Editing a minibinder against a Paenibacillus NUDIX hydrolase

An isoleucine on one helix of this Paenibacillus NUDIX hydrolase lies amid the phenylalanines of a 70-residue minibinder, whose second and third helices rest against the enzyme.

The target sequence is MQTRAVKVVAIHNNKLVIVKQFREGKRKFTYELPGGRIEHAEQPRQGALRELSEETGLIAGSLKELGTYRVANNPVVVTLYFTDHIIRQQQQHLDNDEQIYVLYVNVDDALKYVGNGTWPDVRLGIGLILARAKGLI

The starting binder is EISIERFLKQLEEHFEEEMYSALRPLVEELKKAKGNKKEKKKFLKEFLSFLRSFKRNIKSQLRDWIRELQ

Predicted complex (target, then binder):
């Protein structure tokens, strides 16, 4: 089973990093963890660091793997990471078709929004619940 | 008060296998969970709240993710 996408639960200055991203296919903004598809021959950890940097400008010094998820009968394999070790911040480097805004939110508020459906992205919810279960947030 | 055992039983009884497989890493972490009673109770409430959103959204979002990754 091989990872196809990555997402990162990132804490910077005691805030959770959320990307507000316009999704062309849905014609609306979503609230998600930073991340995306890994590139050809790219290791999942490398992809997570790259996506975090590209989408938010944040450079992490370390990542902890939270878990890998697959839904049965589905080829999508996603690995979730955690970091609270941001060592630098630089400019976003977005693809031409991306509109991504970075939000820094209180962790307990984010868990409330996940729980009440305001932020319905399942990967965001899984990542936050796992990080909470592990005592990382 | 909801226990981890009751929660796991509810997952097996009320979730389609496709939905449960996405939750499996969370289930495994719950089996290993440590902490005092107050912290576990708070976490279980958070998790139960998330599950309502998860059940509502997983199938449609999964279809979207497949489309995005192809």
């Amino acid at each position: 089973m091989q990872t196809r996408a990555v997402k990162v639960v990132a804490i910077h200055n005691n805030k959770l990093v959320i990307v507000k991203q316009f999704r062309e296919g849905k014609r609306k903004f979503t609230y998600e963890l930073p991340g995306g598809r890994i590139e050809h021959a790219e290791q999942p950890r490398q992809g997570a660091l790259r996506e975090l940097s590209e989408e938010t400008g944040l450079i992490a010094g370390s990542l902890k793997e939270l878990g890998t998820y697959r839904v049965a009968n589905n080829p999508v394999v996603v690995t979730l990471y955690f970091t609270d070790h941001i060592i630098r911040q630089q400019q976003q480097h977005l693809d031409n078709d991306e509109q991504i805004y970075v939000l820094y939110v209180n962790v307990d508020d984010a868990l409330k929004y996940v729980g009440n459906g305001t932020w319905p992205d399942v990967r965001l919810g899984i990542g936050l619940i796992l990080a909470r279960a592990k005592g990382l947030i | 008060e909801i226990s981890i055992e009751r929660f796991l039983k509810q997952l097996e009884e009320h979730f389609e296998e496709e939905m449960y497989s996405a939750l499996r890493p969370l289930v495994e972490e719950l089996k290993k969970a440590k902490g005092n009673k107050k912290e576990k109770k708070k976490f279980l409430k958070e998790f139960l709240s998330f599950l309502r959103s998860f059940k509502r959204n997983i199938k449609s979002q999964l279809r979207d993710w497949i489309r995005e990754l192809q």

All structures and outcomes here come from computation, and none has been confirmed by experiment. Each step edits the template, meaning the best design so far, and is judged against it.

What does Leu69Glu do at the end of the binder's third helix, where leucine touches target Ala5 and Val76 and makes backbone hydrogen bonds with Arg4 and Arg37? The variant is predicted to bind far worse. No reliable pose emerges, but a charge probably suits the nonpolar contact poorly, despite the nearby arginines.

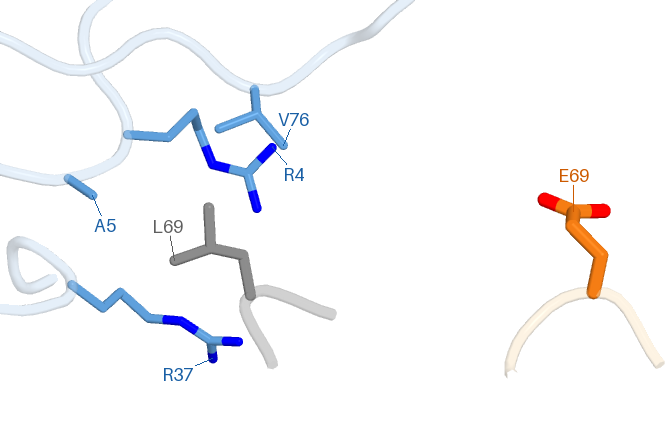
Leu69Glu is laid onto the template's pose near target Arg4, Ala5, Arg37 and Val76, with the old side chain gray, the new one orange and target residues blue. Dashes in these pictures mark polar contacts in a single prediction; the description keeps to bonds found in a majority of the models.

How about Ser21Arg in the second helix, where serine hydrogen bonds to the backbone of target Arg70 and Ala72? By the model, this design is much less likely to bind. Its placement is uncertain, and arginine may be too long for a spot so near the target's backbone.

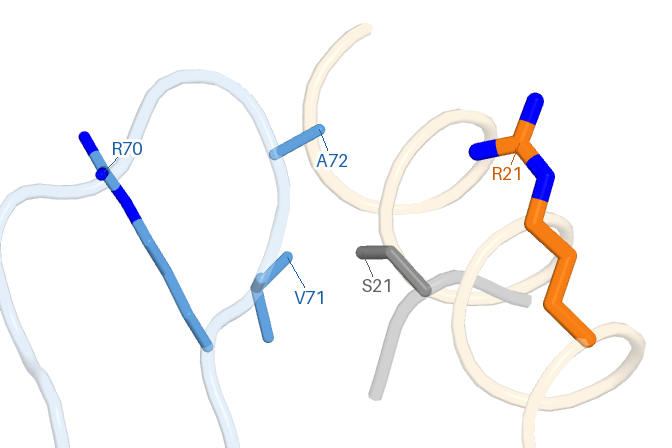
Ser21Arg is overlaid on the template's pose beside target Arg70, Val71 and Ala72.

What follows from Phe43Ile, which replaces a third-helix ring lying against target Ile129, Arg132 and Ala133? The edit is expected to reduce affinity. The complex is no longer modelled with confidence, perhaps because the smaller, branched side chain cannot cover the same surface.

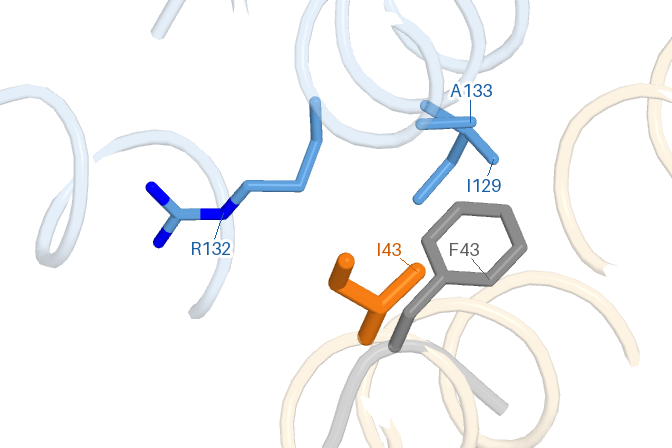
Phe43Ile is shown with target Ile129, Arg132 and Ala133.

Binder Lys42, in the third helix, sits near the like charge of target Arg132, so how does Lys42His fare? It is computed to be strongly unfavorable. There is no dependable pose, and the original contacts do not explain the loss.

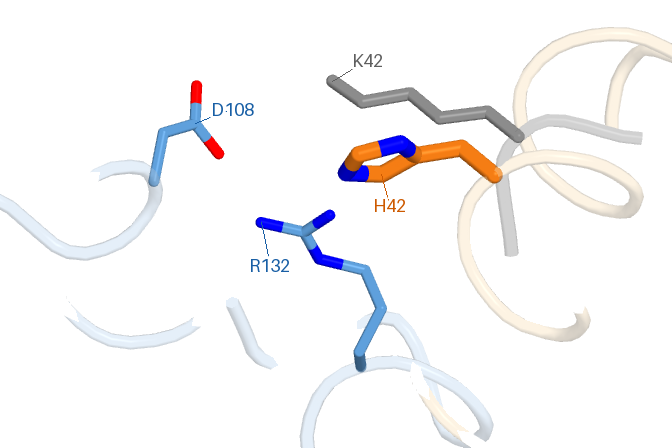
Lys42His is superimposed on the template's pose near target Asp108 and Arg132.

What happens with Phe50His, where the third helix meets target Val114, Gly125, Ile126 and Ile129? The edit is predicted to impair binding severely. The binder finds no trustworthy placement, and a likely reason is that histidine's polar ring is costly to bury on this nonpolar patch.

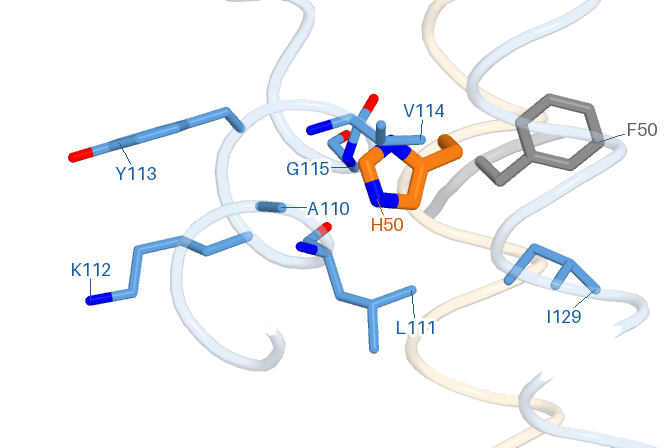
Phe50His is laid onto the template's pose near target Leu111, Val114, Gly115 and Ile129.

What comes of Leu26Ile in the second helix, where leucine rests on target Ile126, Ile129 and Leu130? This design is predicted to bind far better and becomes the template. Isoleucine touches the same residues, while binder Pro25 shifts from target Tyr69 to Leu130. Binder Glu29 leaves Leu130, and binder Glu68 loses its salt bridge to target Arg23. Branching nearer the backbone may seat the helix more snugly, though the contacts alone do not account for so large a gain.

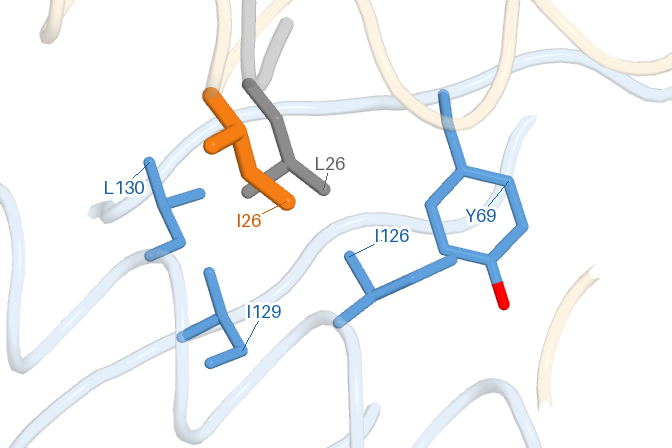
Leu26Ile appears with target Tyr69, Ile126, Ile129 and Leu130.

One turn away, binder Ala22 only grazes target Tyr69 and Ile126, so what does Ala22Leu bring? It is expected to enhance affinity and is carried forward alongside Leu26Ile. Leucine settles against Tyr69, plausibly filling space that alanine leaves open. Elsewhere, binder Glu68 gains a salt bridge to target Arg123.

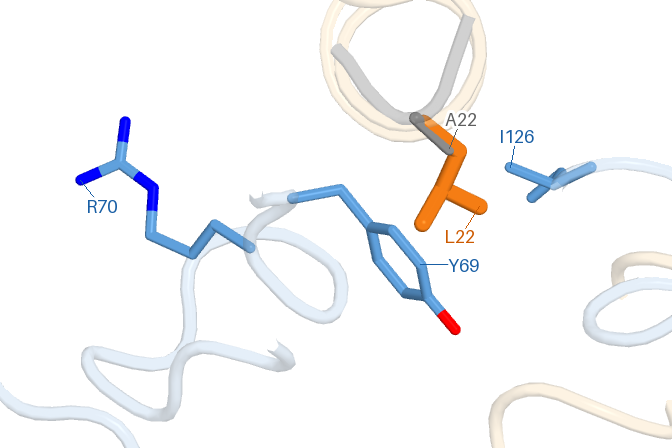
Ala22Leu is drawn beside target Tyr69, Arg70 and Ile126.

How does Glu46Phe play out in the third helix, where glutamate pairs with target Arg132 but lies near the like charge of Asp108? The edit is computed to be unfavorable. The ring reaches target Leu111, Gly115 and Ile129, but the Arg132 salt bridge disappears, as does the one between binder Glu68 and target Arg123. The added packing apparently fails to repay those losses.

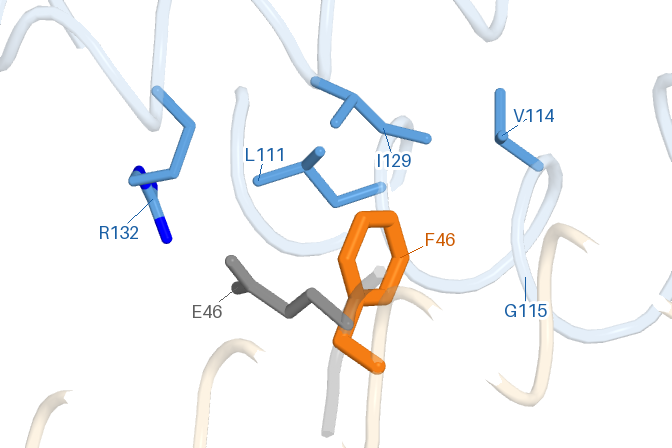
Glu46Phe is shown among target Leu111, Val114, Gly115, Ile129 and Arg132.

What is the effect of Glu18Asp, shortening a second-helix side chain that touches target Ala72? Predicted binding is about the same, and the template stays. Aspartate still reaches Ala72, suggesting that the extra length matters little.

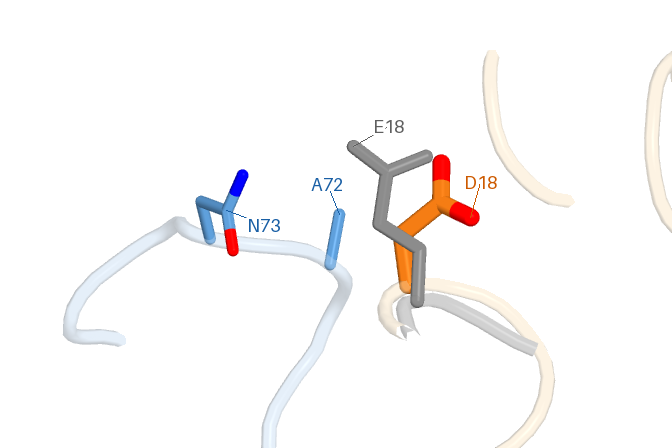
Glu18Asp appears next to target Ala72 and Asn73.

What about Glu28Arg, a charge reversal at a second-helix position with no lasting target contact? The variant is much less likely to bind, by the model. Arginine also finds no regular partner on the target. Binder Lys42 gains a salt bridge to target Asp108, but binder Ile26 loses target Ile126 and binder Leu69 loses its backbone bond to target Arg4. The effect seems indirect, perhaps a shift in how the helices sit.

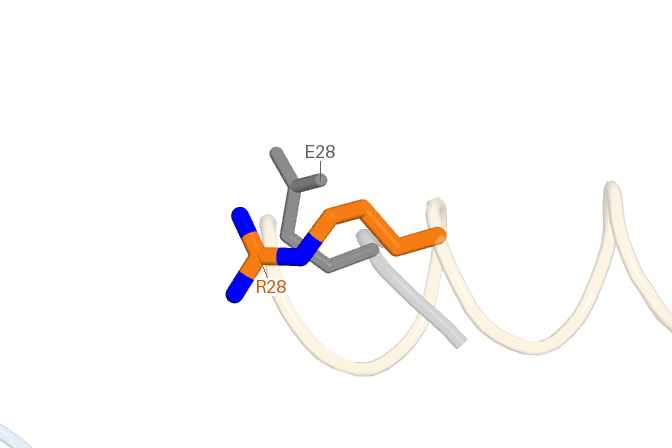
Glu28Arg is shown with no target residue near enough to draw.

How does Glu46Asp compare, given that the binder's glutamate bridges to target Arg132 close to Asp108? Expected affinity hardly changes, and the edit is not kept. Aspartate holds the bridge and is no longer near Asp108. Set beside the phenylalanine result, this suggests that charge matters more here than length.

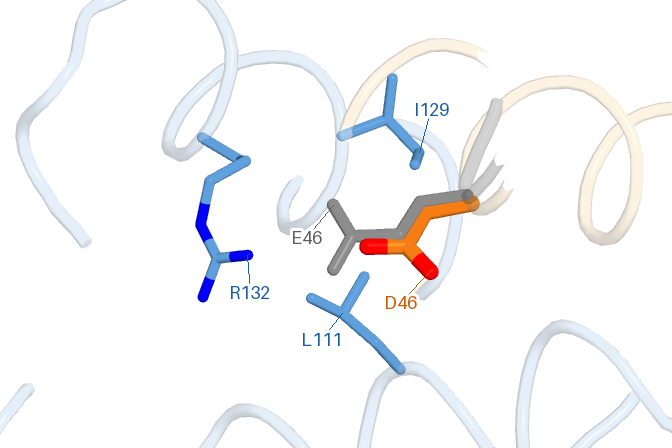
Glu46Asp is drawn with target Leu111, Ile129 and Arg132.

What does Glu16Asp do in a binder loop, at a position with no persistent target contact? It is computed to be roughly neutral, leaving the template as it is. Aspartate likewise stays unengaged and keeps the charge, so the interface probably feels little difference.

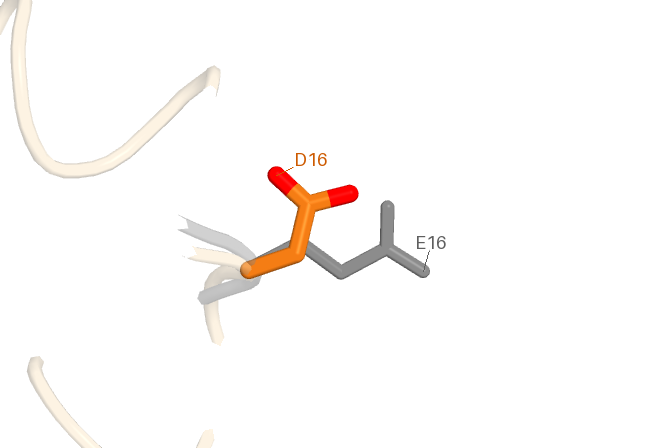
Glu16Asp appears without any target residue in drawing range.

Binder Ile58, in the third helix, leans on target Val122, so what results from Ile58Lys? The design is predicted to bind worse. Lysine makes no stable contact with the target, presumably because its charged tip prefers water to valine.

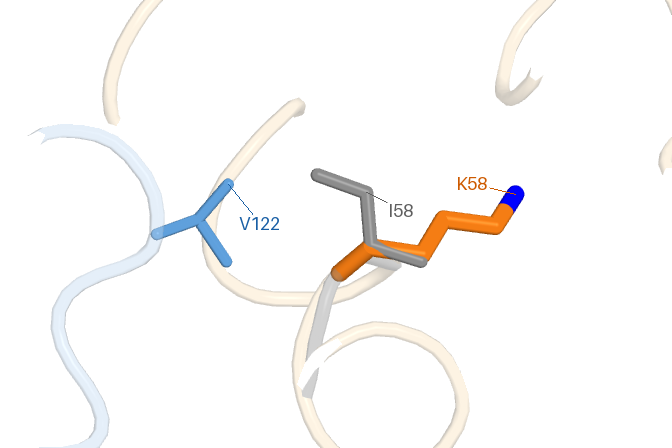
Ile58Lys is shown beside target Val122.

How does Leu22His turn out, replacing the binder leucine that lies against target Tyr69? It is expected to reduce affinity sharply. No convincing pose is found. Since leucine outdoes both alanine and histidine, the position appears to need bulk that is also nonpolar.

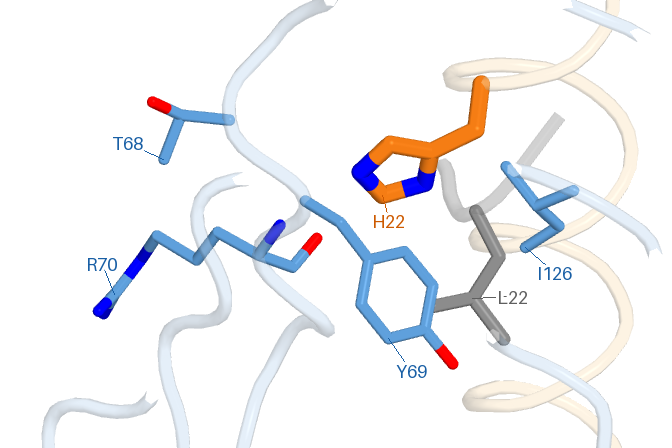
Leu22His appears with target Thr68, Tyr69, Arg70 and Ile126.

What happens with Leu69Val, where the binder's leucine now touches target Arg37 and Val76 and makes a backbone hydrogen bond with Arg4? By the model, the design is about as likely to bind, and leucine stays. Valine gives up Arg37 but retains Val76 and the backbone bond. The contrast with glutamate suggests that nonpolar character counts for more than exact size.

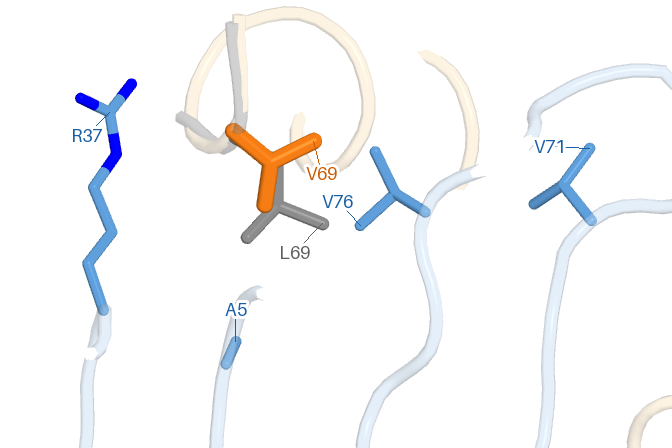
Leu69Val is drawn among target Ala5, Arg37, Val71 and Val76.

What does Ile26Met do where the binder's isoleucine meets target Ile126, Ile129 and Leu130? It is predicted to impair binding greatly. Methionine touches the same residues, while binder Lys42 gains a salt bridge to target Asp108 and binder Glu68 loses its bridge to target Arg123. Leucine, isoleucine and methionine all share partners here, so isoleucine's advantage probably lies in its shape and limited flexibility.

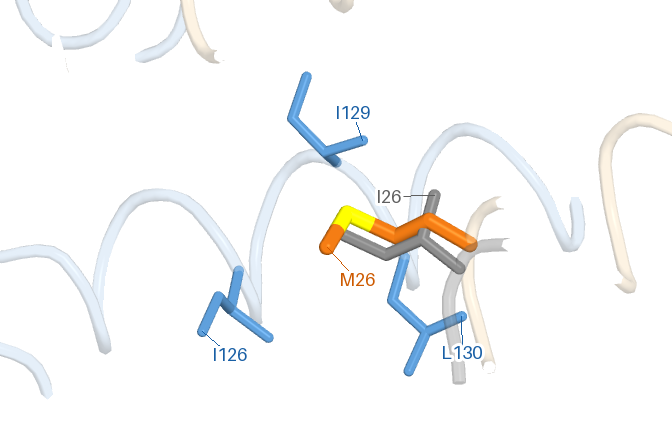
Ile26Met is shown against target Ile126, Ile129 and Leu130.

The best design overall is Leu26Ile + Ala22Leu, which has a confidently modelled interface and is predicted to bind far better than the start.

Its sequence is EISIERFLKQLEEHFEEEMYSLLRPIVEELKKAKGNKKEKKKFLKEFLSFLRSFKRNIKSQLRDWIRELQ

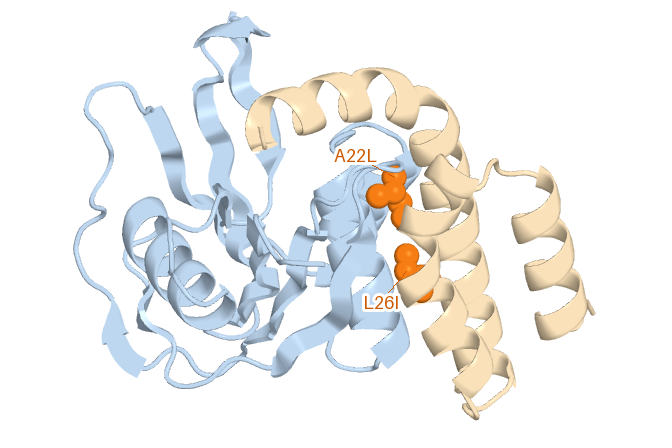
The whole final complex shows the target in pale blue and the binder in pale orange, with the side chains from Leu26Ile + Ala22Leu as orange spheres.

The predictions favor closely fitted nonpolar side chains over target Ile126, Ile129 and Leu130 and the neighboring Tyr69. On the binder, that means isoleucine at 26, leucine at 22 and phenylalanines at 43 and 50. Farther along, they favor isoleucine at 58 against target Val122, and leucine or valine at 69 against target Val76. Among the polar contacts, they prefer a small serine at binder position 21 and either acidic residue at 46, facing target Arg132. Binder Phe47, Phe54, Gln61 and Trp65 also line the modelled interface, though no step tests them.

The edits to avoid, by the same predictions, put histidine or a charge on the nonpolar patches, arginine at binder position 21, or methionine at 26. Shortening the binder's acids at 16 and 18 makes little computed difference, whereas its Glu28 and Lys42 are best retained over the replacements tried, even though their contacts give little sign of their importance.